User: How does a nanobody grip a surface where greasy strand side chains lie beside acidic loops and exposed backbone? The target is 8-oxo-dGTP diphosphatase from Spirochaetales.

Target: MKDAIQNVAAGIFIKDRQVLIAQRNRTTRNPAFRGLWEFPGGKQEEGETILQCLEREIMEEFAVRCRADKILIESPYAYDFGAINLVGISGELLDENLTLTVHDAYRWVRIEDLPNYAFPPADLPLIEHIKNLR

Starting nanobody: QVQLVESGGGLVQAGGSLRLSCTASGYTFSGSTVAWYRQAPGKERELVAAIFRLGRTLYADSVKGRFTISRDNTKNTVSLQMDSLKPEDTAVYYCNARSIGPGYSPNKNFWGQGTQVTVSS

The predicted pose of the binder on its target:
């Protein structure tokens, strides 16, 4: 591992017992992640909070505003290319009309149906946490 | 001004133990990811162990079962217990802290100056 651990924001947006997931682009640089589903977000940049990171990434990826509320869980994971800290953040989308800019698809799925989708390993603890919310 | 100060390094025979400590001044570890890295001469710096804000840990495969990272928030200190040391563990060990905190401080990355660990055969 060459680099310091990266913090990666992951938005957990729940509405009517459904959670937003998005499908990674087929041109995603790492072939192992192509076509996998994820909780949307991205890498934290210097000078921003992790909540600000989520709000910026959602605007960049879906062209909508969101309100990031609080950190729910951290999921550190060591991939071959480096270690990350995936940070699950609760929030609310402030518009229902999402425009995909980088993902191939998005879906609102019932929490109990999340196991039917393929996720990267770092995302799996977030799924378990979401199932136990309350 | 933030400072991370490593201590506990030194010379030890193979099979021995050392305990490294990293203490912060001007900064509180409780909201941070804290990690130990090491760099041997002529090699790239590599992650050794990390402890995250909520207590999860990561270890490099080469040290699993031998090293234990822990945090004491009352002393603002992160420690690395190194047991069953091998000559291959010889390196300068660096403390790193990366803010993510619930106070939602801006992302910042801090490094200590390092402490030498030398394991003789």
């Amino acid at each position: 591992m060459k680099d310091a651990i990266q913090n990666v924001a992951a938005g957990i947006f729940i509405k009517d017992r459904q959670v937003l997931i998005a499908q990674r682009n087929r041109t995603t640089r790492n072939p192992a992640f192509r076509g996998l589903w994820e909780f949307p977000g991205g890498k934290q940049e210097e000078g921003e909070t992790i909540l600000q990171c989520l709000e910026r990434e959602i605007m960049e990826e879906f062209a909508v505003r969101c309100r990031a509320d609080k950190i729910l869980i951290e999921s550190p994971y060591a991939y071959d290319f480096g270690a990350i800290n995936l940070v699950g953040i609760s929030g609310e989308l402030l518009d229902e009309n999402l425009t995909l800019t980088v993902h191939d698809a998005y879906r609102w799925v019932r929490i109990e149906d999340l196991p039917n989708y393929a996720f990267p390993p770092a995302d799996l603890p977030l799924i378990e946490h979401i199932k136990n919310l309350r | 001004q933030v400072q991370l100060v490593e201590s506990g390094g030194g010379l030890v025979q193979a099979g021995g133990s050392l305990r490294l400590s990293c203490t912060a001044s001007g900064y509180t570890f409780s909201g941070s990811t804290v990690a130990w890295y090491r760099q041997a001469p002529g090699k790239e710096r590599e992650l050794v162990a990390a402890i995250f804000r909520l207590g999860r840990t990561l270890y490099a495969d080469s040290v699993k079962g031998r090293f234990t990272i822990s945090r004491d928030n009352t002393k603002n200190t992160v420690s690395l217990q190194m047991d069953s040391l091998k000559p291959e563990d010889t390196a300068v060990y660096y403390c790193n802290a990366r803010s993510i905190g619930p106070g939602y401080s801006p992302n910042k990355n801090f490094w200590g100056q390092g402490t030498q660990v030398t394991v003789s055969s």

Expert: It has to cover the nonpolar patches while replacing the hydrogen bonds that polar groups make with water. All structures and binding effects here are computed, not measured. Numbering is sequential along each chain, rather than by an antibody scheme.

User: With the start as baseline, what does leucine 58 to serine do in CDR2?

Expert: Leu58 grazes target Pro76, Tyr77 and Ala83. The change is predicted to be deleterious. No reliable pose emerges, so even this light nonpolar contact may matter.

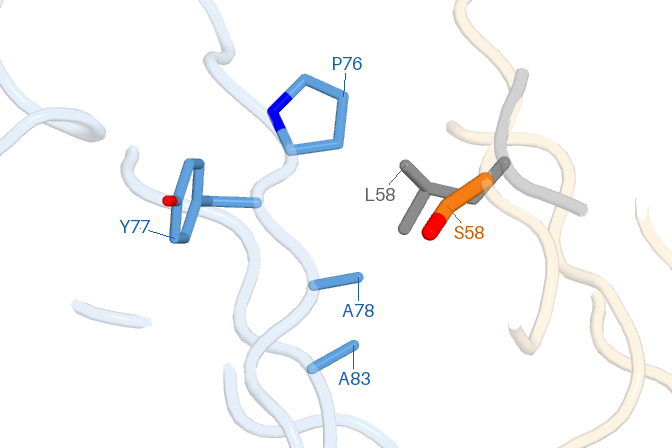
Leucine 58 to serine near target Pro76, Tyr77 and Ala83, with the old side chain gray, the new orange and the target blue. Dashes in these pictures mark polar contacts in a single prediction; a bond that most other predictions lack is treated as absent in the text.

User: And arginine 56 to tryptophan?

Expert: Arg56, also in CDR2, rests against target Pro76. Tryptophan is predicted to be deleterious and leaves the binding mode uncertain. Its rigid ring may fit poorly here.

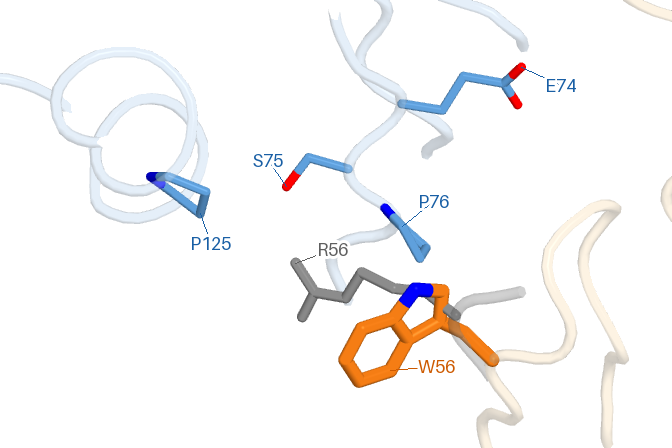
Arginine 56 to tryptophan near target Glu74 and Pro76.

User: What about leucine 58 to arginine?

Expert: This replaces the same light contact around target Pro76, and the prediction is deleterious. The model finds no convincing placement. Like serine, arginine probably suits that nonpolar patch poorly.

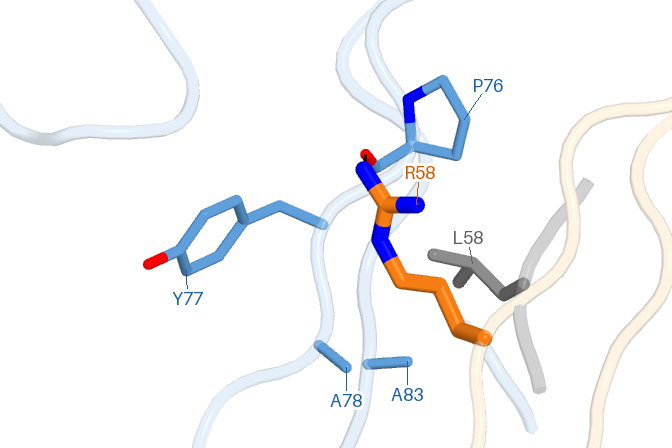
Leucine 58 to arginine near target Pro76, Tyr77 and Ala83.

User: Suppose we combine phenylalanine 52 to methionine, leucine 58 to isoleucine, arginine 98 to methionine and serine 105 to tryptophan?

Expert: Phe52 in CDR2 covers target Ile5, Pro76 and Asn85, with Leu58 nearby. In CDR3, Arg98 hydrogen-bonds to the target's Ile5 backbone and Ser105 brushes its Thr49. The set is predicted to be deleterious, with no dependable pose and no way to single out a cause.

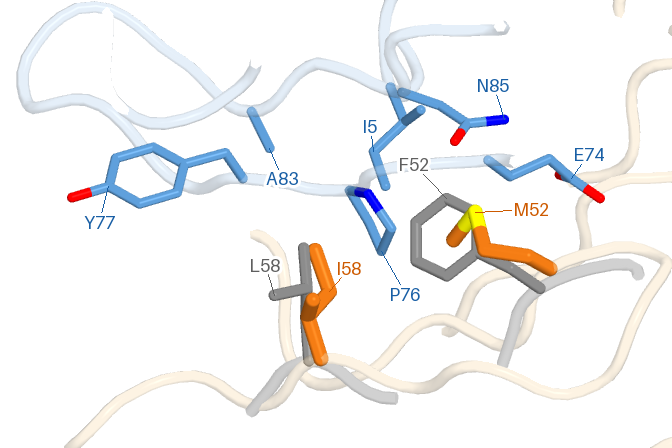
Phenylalanine 52 to methionine and leucine 58 to isoleucine near target Ile5, Pro76 and Asn85.

User: How does arginine 53 to leucine fare?

Expert: Arg53 in CDR2 hardly reaches target Ile71 and Glu74. Leucine is predicted to be beneficial and enters the baseline. Its backbone hydrogen-bonds to target Glu74, and binder Leu54 settles against target Ile73 and Glu74, though CDR3 loses a backbone bond. Removing the long charged side chain may let CDR2 sit closer.

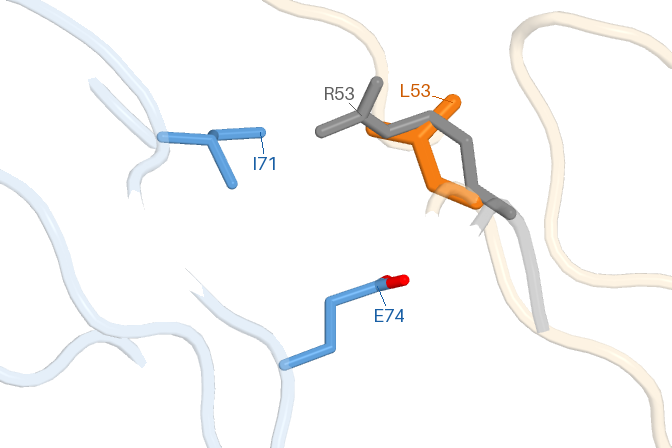
Arginine 53 to leucine near target Ile71 and Glu74.

User: And proline 102 to threonine?

Expert: Pro102 in CDR3 skims target Leu51 and Ile71. The predicted effect is beneficial, so the baseline takes it. Thr102 only brushes target Thr49 and Ile71, but binder Ile100 gains backbone hydrogen bonds to target Gln44 and Ile50 and packs against Ile71. Losing proline's ring plausibly frees the loop to fit.

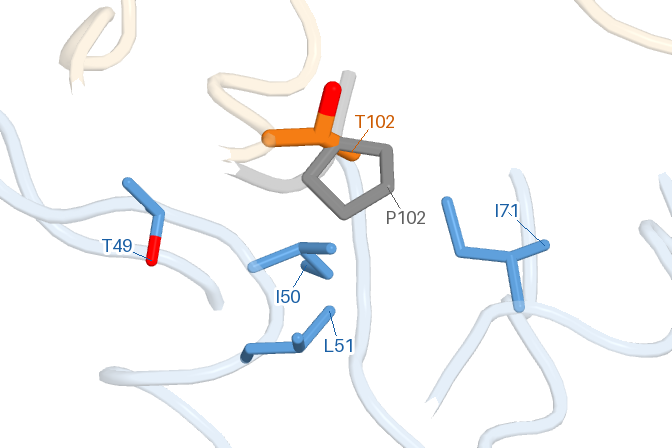
Proline 102 to threonine near target Thr49, Leu51 and Ile71.

User: What does threonine 33 to isoleucine do?

Expert: Thr33 in CDR1 lightly touches target Ile5 and Asn85. This design is predicted to be deleterious. Ile33 packs against target Asn85 and binder Asn107 gains a hydrogen bond, while framework Tyr37 leaves target Asp3. These contacts don't clearly explain the result.

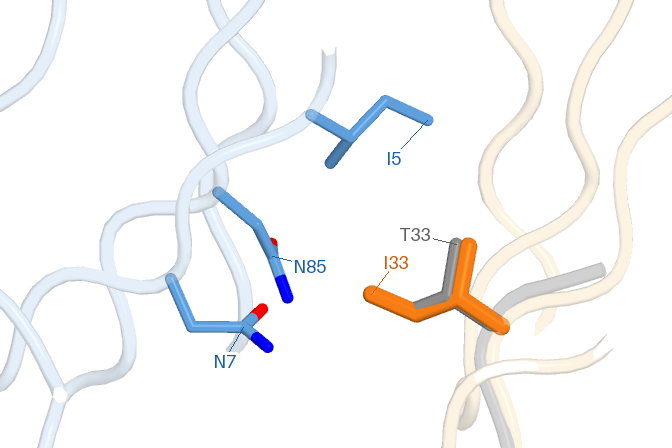
Threonine 33 to isoleucine near target Ile5 and Asn85.

User: What if threonine 33 to isoleucine comes with arginine 56 to asparagine, arginine 98 to asparagine and isoleucine 100 to leucine?

Expert: Thr33 is near target Asn85, Arg56 on Pro76, and Arg98 bonded to Ile5. Binder Ile100 packs against target Asn7, Ile50 and Ile71. Together the changes are predicted to be beneficial, and all four join the baseline.

Binder Asn56 adds a hydrogen bond to the target's Glu74 backbone, and Asn98 bonds to both its Ile5 and Asn7. Leu100 keeps the backbone bonds and trades target Ile71 for Val87, while binder Asn107 gains bonds to the acidic loop. Short amides may suit these exposed polar groups, though no single change can be credited.

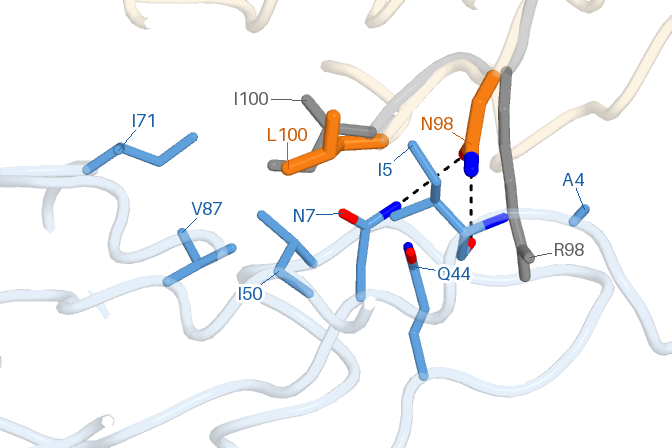
Isoleucine 100 to leucine and arginine 98 to asparagine near target Ile5, Asn7, Ile50 and Val87.

User: How about glycine 101 to tyrosine?

Expert: Gly101 in CDR3 has only faint contact with target Thr49. Tyrosine is predicted to be neutral and is not kept. It lies against target Thr49 and Ile71, but binder Asn98 and Asn107 lose hydrogen bonds as others form. Gains and losses seem to cancel.

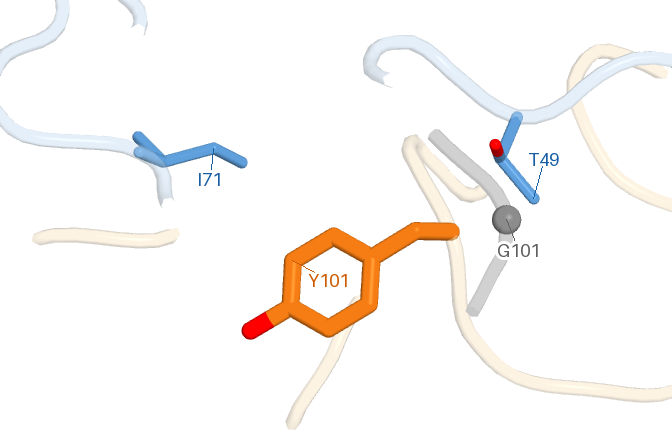
Glycine 101 to tyrosine near target Thr49 and Ile71.

User: And isoleucine 33 to tyrosine with asparagine 56 to aspartate?

Expert: Ile33 contacts target Asn85, while Asn56 bonds to the target's Glu74 backbone and touches Pro76. The pair is predicted to be strongly deleterious. Tyr33 bonds to the target's Ile5 backbone, and binder Asn98 loses its own bond there. Asp56 stays on target Pro76 without the Glu74 bond, perhaps because it lacks a side-chain donor and faces another acid. Either change could be responsible.

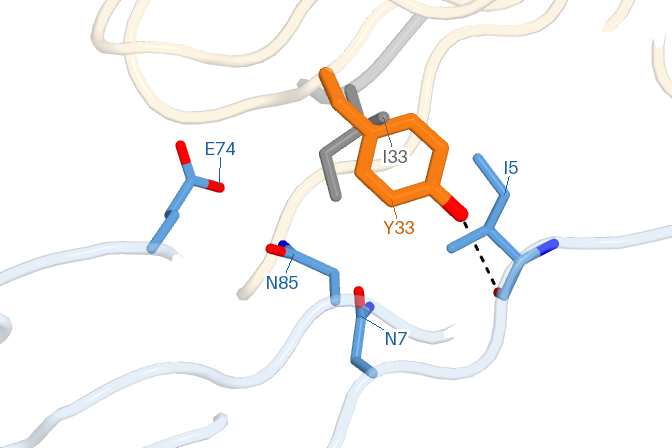
Isoleucine 33 to tyrosine near target Ile5, Asn7 and Asn85.

User: What happens with asparagine 107 to valine?

Expert: Asn107 in CDR3 packs against target Gln44 and hydrogen-bonds to the backbone of Glu45, Gly47 and Glu48. Valine is predicted to be deleterious. It merely skirts that loop, and binder Leu100 and Pro106 also lose packing. The amide probably anchors CDR3 in a way hydrocarbon cannot.

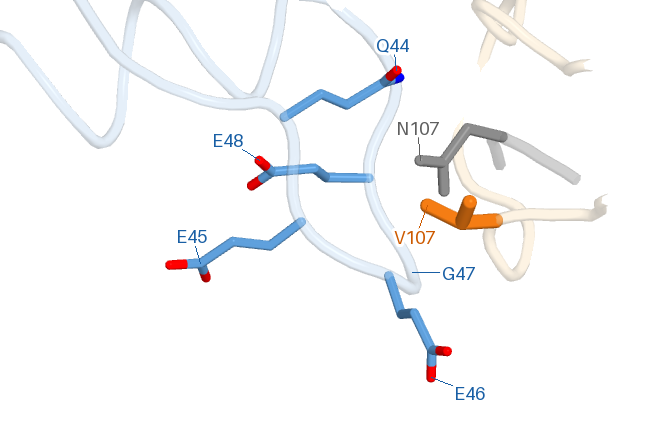
Asparagine 107 to valine near target Gln44 through Glu48.

User: Consider leucine 53 to proline, asparagine 96 to proline, leucine 100 to phenylalanine and serine 105 to arginine.

Expert: Leu53 bonds to target Glu74, and Leu100 nestles among target Asn7, Ile50 and Val87. Binder Asn96 and Ser105 graze target Ala4 and Thr49, respectively. The prediction is severely deleterious, with no trustworthy pose. Prolines remove backbone donors and phenylalanine may crowd its site, but these effects can't be separated.

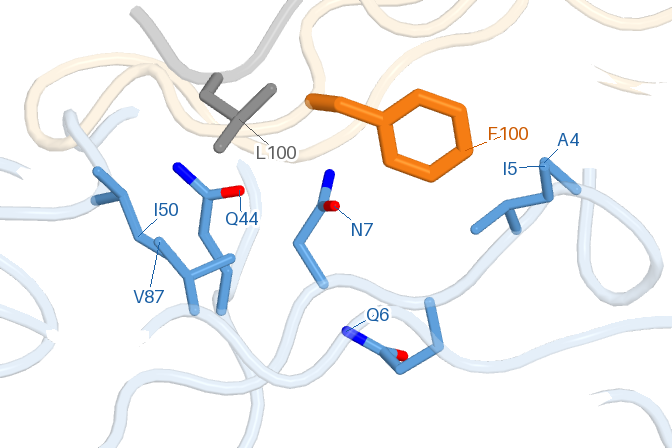
Leucine 100 to phenylalanine, overlaid on the baseline's pose, near target Asn7, Ile50 and Val87.

User: And asparagine 96 to aspartate with asparagine 107 to serine?

Expert: Asn96, at the base of CDR3, brushes target Ala4, while Asn107 grips the acidic loop. This pair is predicted to be deleterious. Asp96 still grazes target Ala4, and Ser107 retains only a backbone-to-backbone bond with target Glu48. Serine may be too short, although the added charge could also contribute.

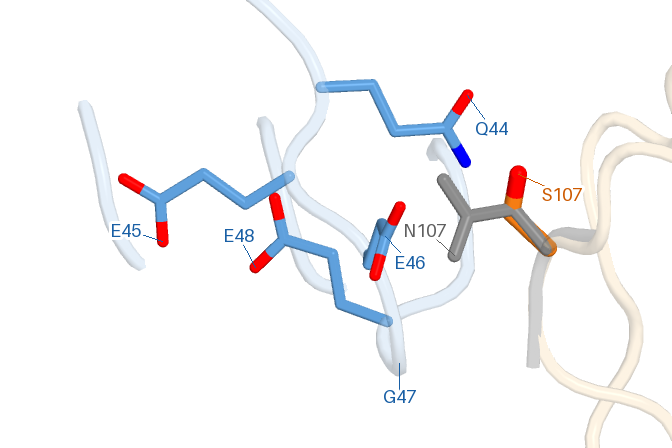
Asparagine 107 to serine near target Gln44 through Glu48.

User: What about leucine 53 to lysine?

Expert: Leu53 meets target Glu74 through its backbone. Lysine is predicted to be highly deleterious. That bond survives, but no salt bridge forms, and binder Asn98 and Asn107 lose hydrogen bonds. Since arginine also trails leucine, this position seems to disfavor long cations despite the nearby acid.

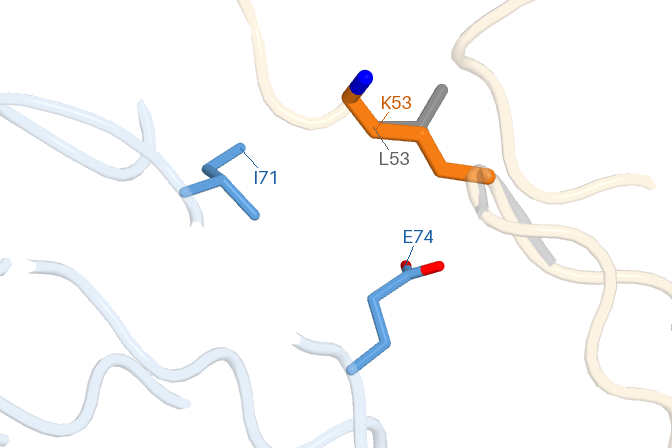
Leucine 53 to lysine near target Ile71 and Glu74.

User: How does leucine 58 to threonine compare?

Expert: In this baseline, Leu58 rests on target Ala78. The change is predicted to be deleterious. Thr58 contacts target Pro76 instead, suggesting that leucine's reach and nonpolar character both count.

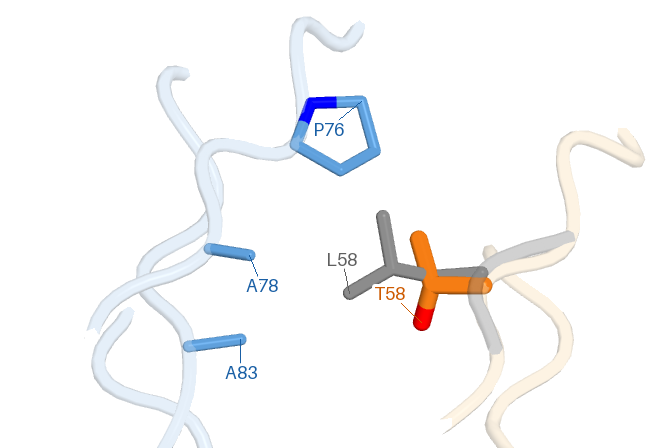
Leucine 58 to threonine near target Pro76 and Ala78.

User: And serine 105 to threonine with asparagine 109 to lysine?

Expert: These CDR3 residues sit at the fringe, Ser105 by target Thr49 and Asn109 by target Ala4. The combination is predicted to be beneficial and becomes the baseline. Thr105 remains peripheral, while Lys109 forms a salt bridge with target Asp3. That pairing may outweigh the backbone hydrogen bonds lost by binder Tyr37, Asn56 and Asn98, though neither change appears alone.

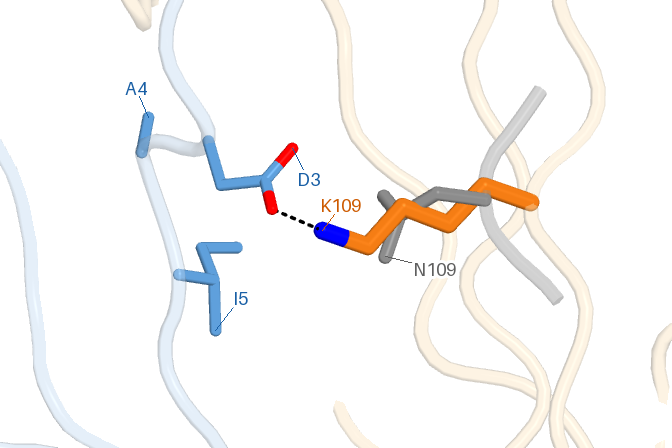
Asparagine 109 to lysine near target Asp3 and Ala4.

User: What about leucine 58 to alanine with asparagine 98 to aspartate?

Expert: Leu58 now covers target Pro76 and Ala78, and Asn98 bonds to target Asn7. A large deleterious effect is predicted. Asp98 keeps its bond, but Ala58 scarcely reaches target Ala78. Binder Asp61 nears the like-charged target Asp80, and binder Leu100 and Asn107 lose contacts. Lost packing and added negative charge may both shift the fit.

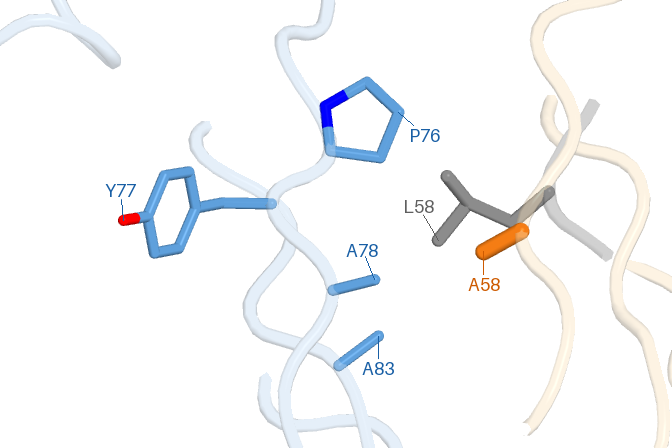
Leucine 58 to alanine near target Pro76 and Ala78.

User: Which design comes out best, and what does this target want?

Expert: The best carries Ile33, Leu53, Asn56, Asn98, Leu100, Thr102, Thr105 and Lys109. It is predicted to bind far better than the start, with a confidently modelled interface.

Final nanobody: QVQLVESGGGLVQAGGSLRLSCTASGYTFSGSIVAWYRQAPGKERELVAAIFLLGNTLYADSVKGRFTISRDNTKNTVSLQMDSLKPEDTAVYYCNANSLGTGYTPNKKFWGQGTQVTVSS

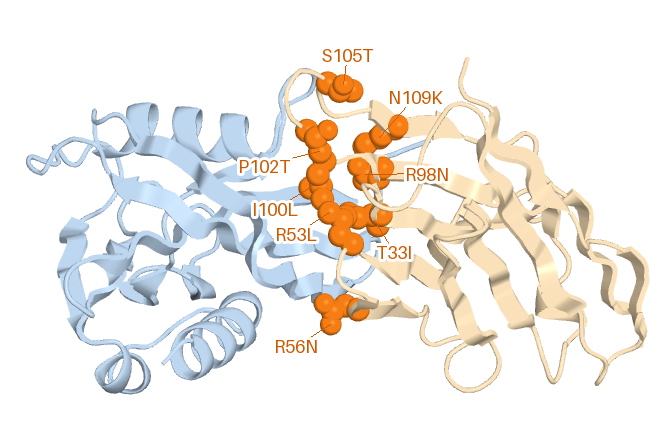
The final complex, with the target pale blue, the binder pale orange and changed side chains as orange spheres.

The predictions favor nonpolar cover for the target's strands: binder Phe52 over target Ile5 and Pro76, Leu58 over Pro76 and Ala78, and Leu53 and Leu54 along Ile73 and Glu74. In CDR3, they favor Leu100 against target Ile50, Asn98 bonded to target Asn7, and Asn107 holding the acidic loop's backbone, with threonine over proline at 102 and probably Lys109 paired with target Asp3.

They disfavor small or polar residues at binder position 58, long cations at 53, tryptophan at 56 and losing the amide at 107. Every design that adds an aspartate also fares worse, though always alongside another change.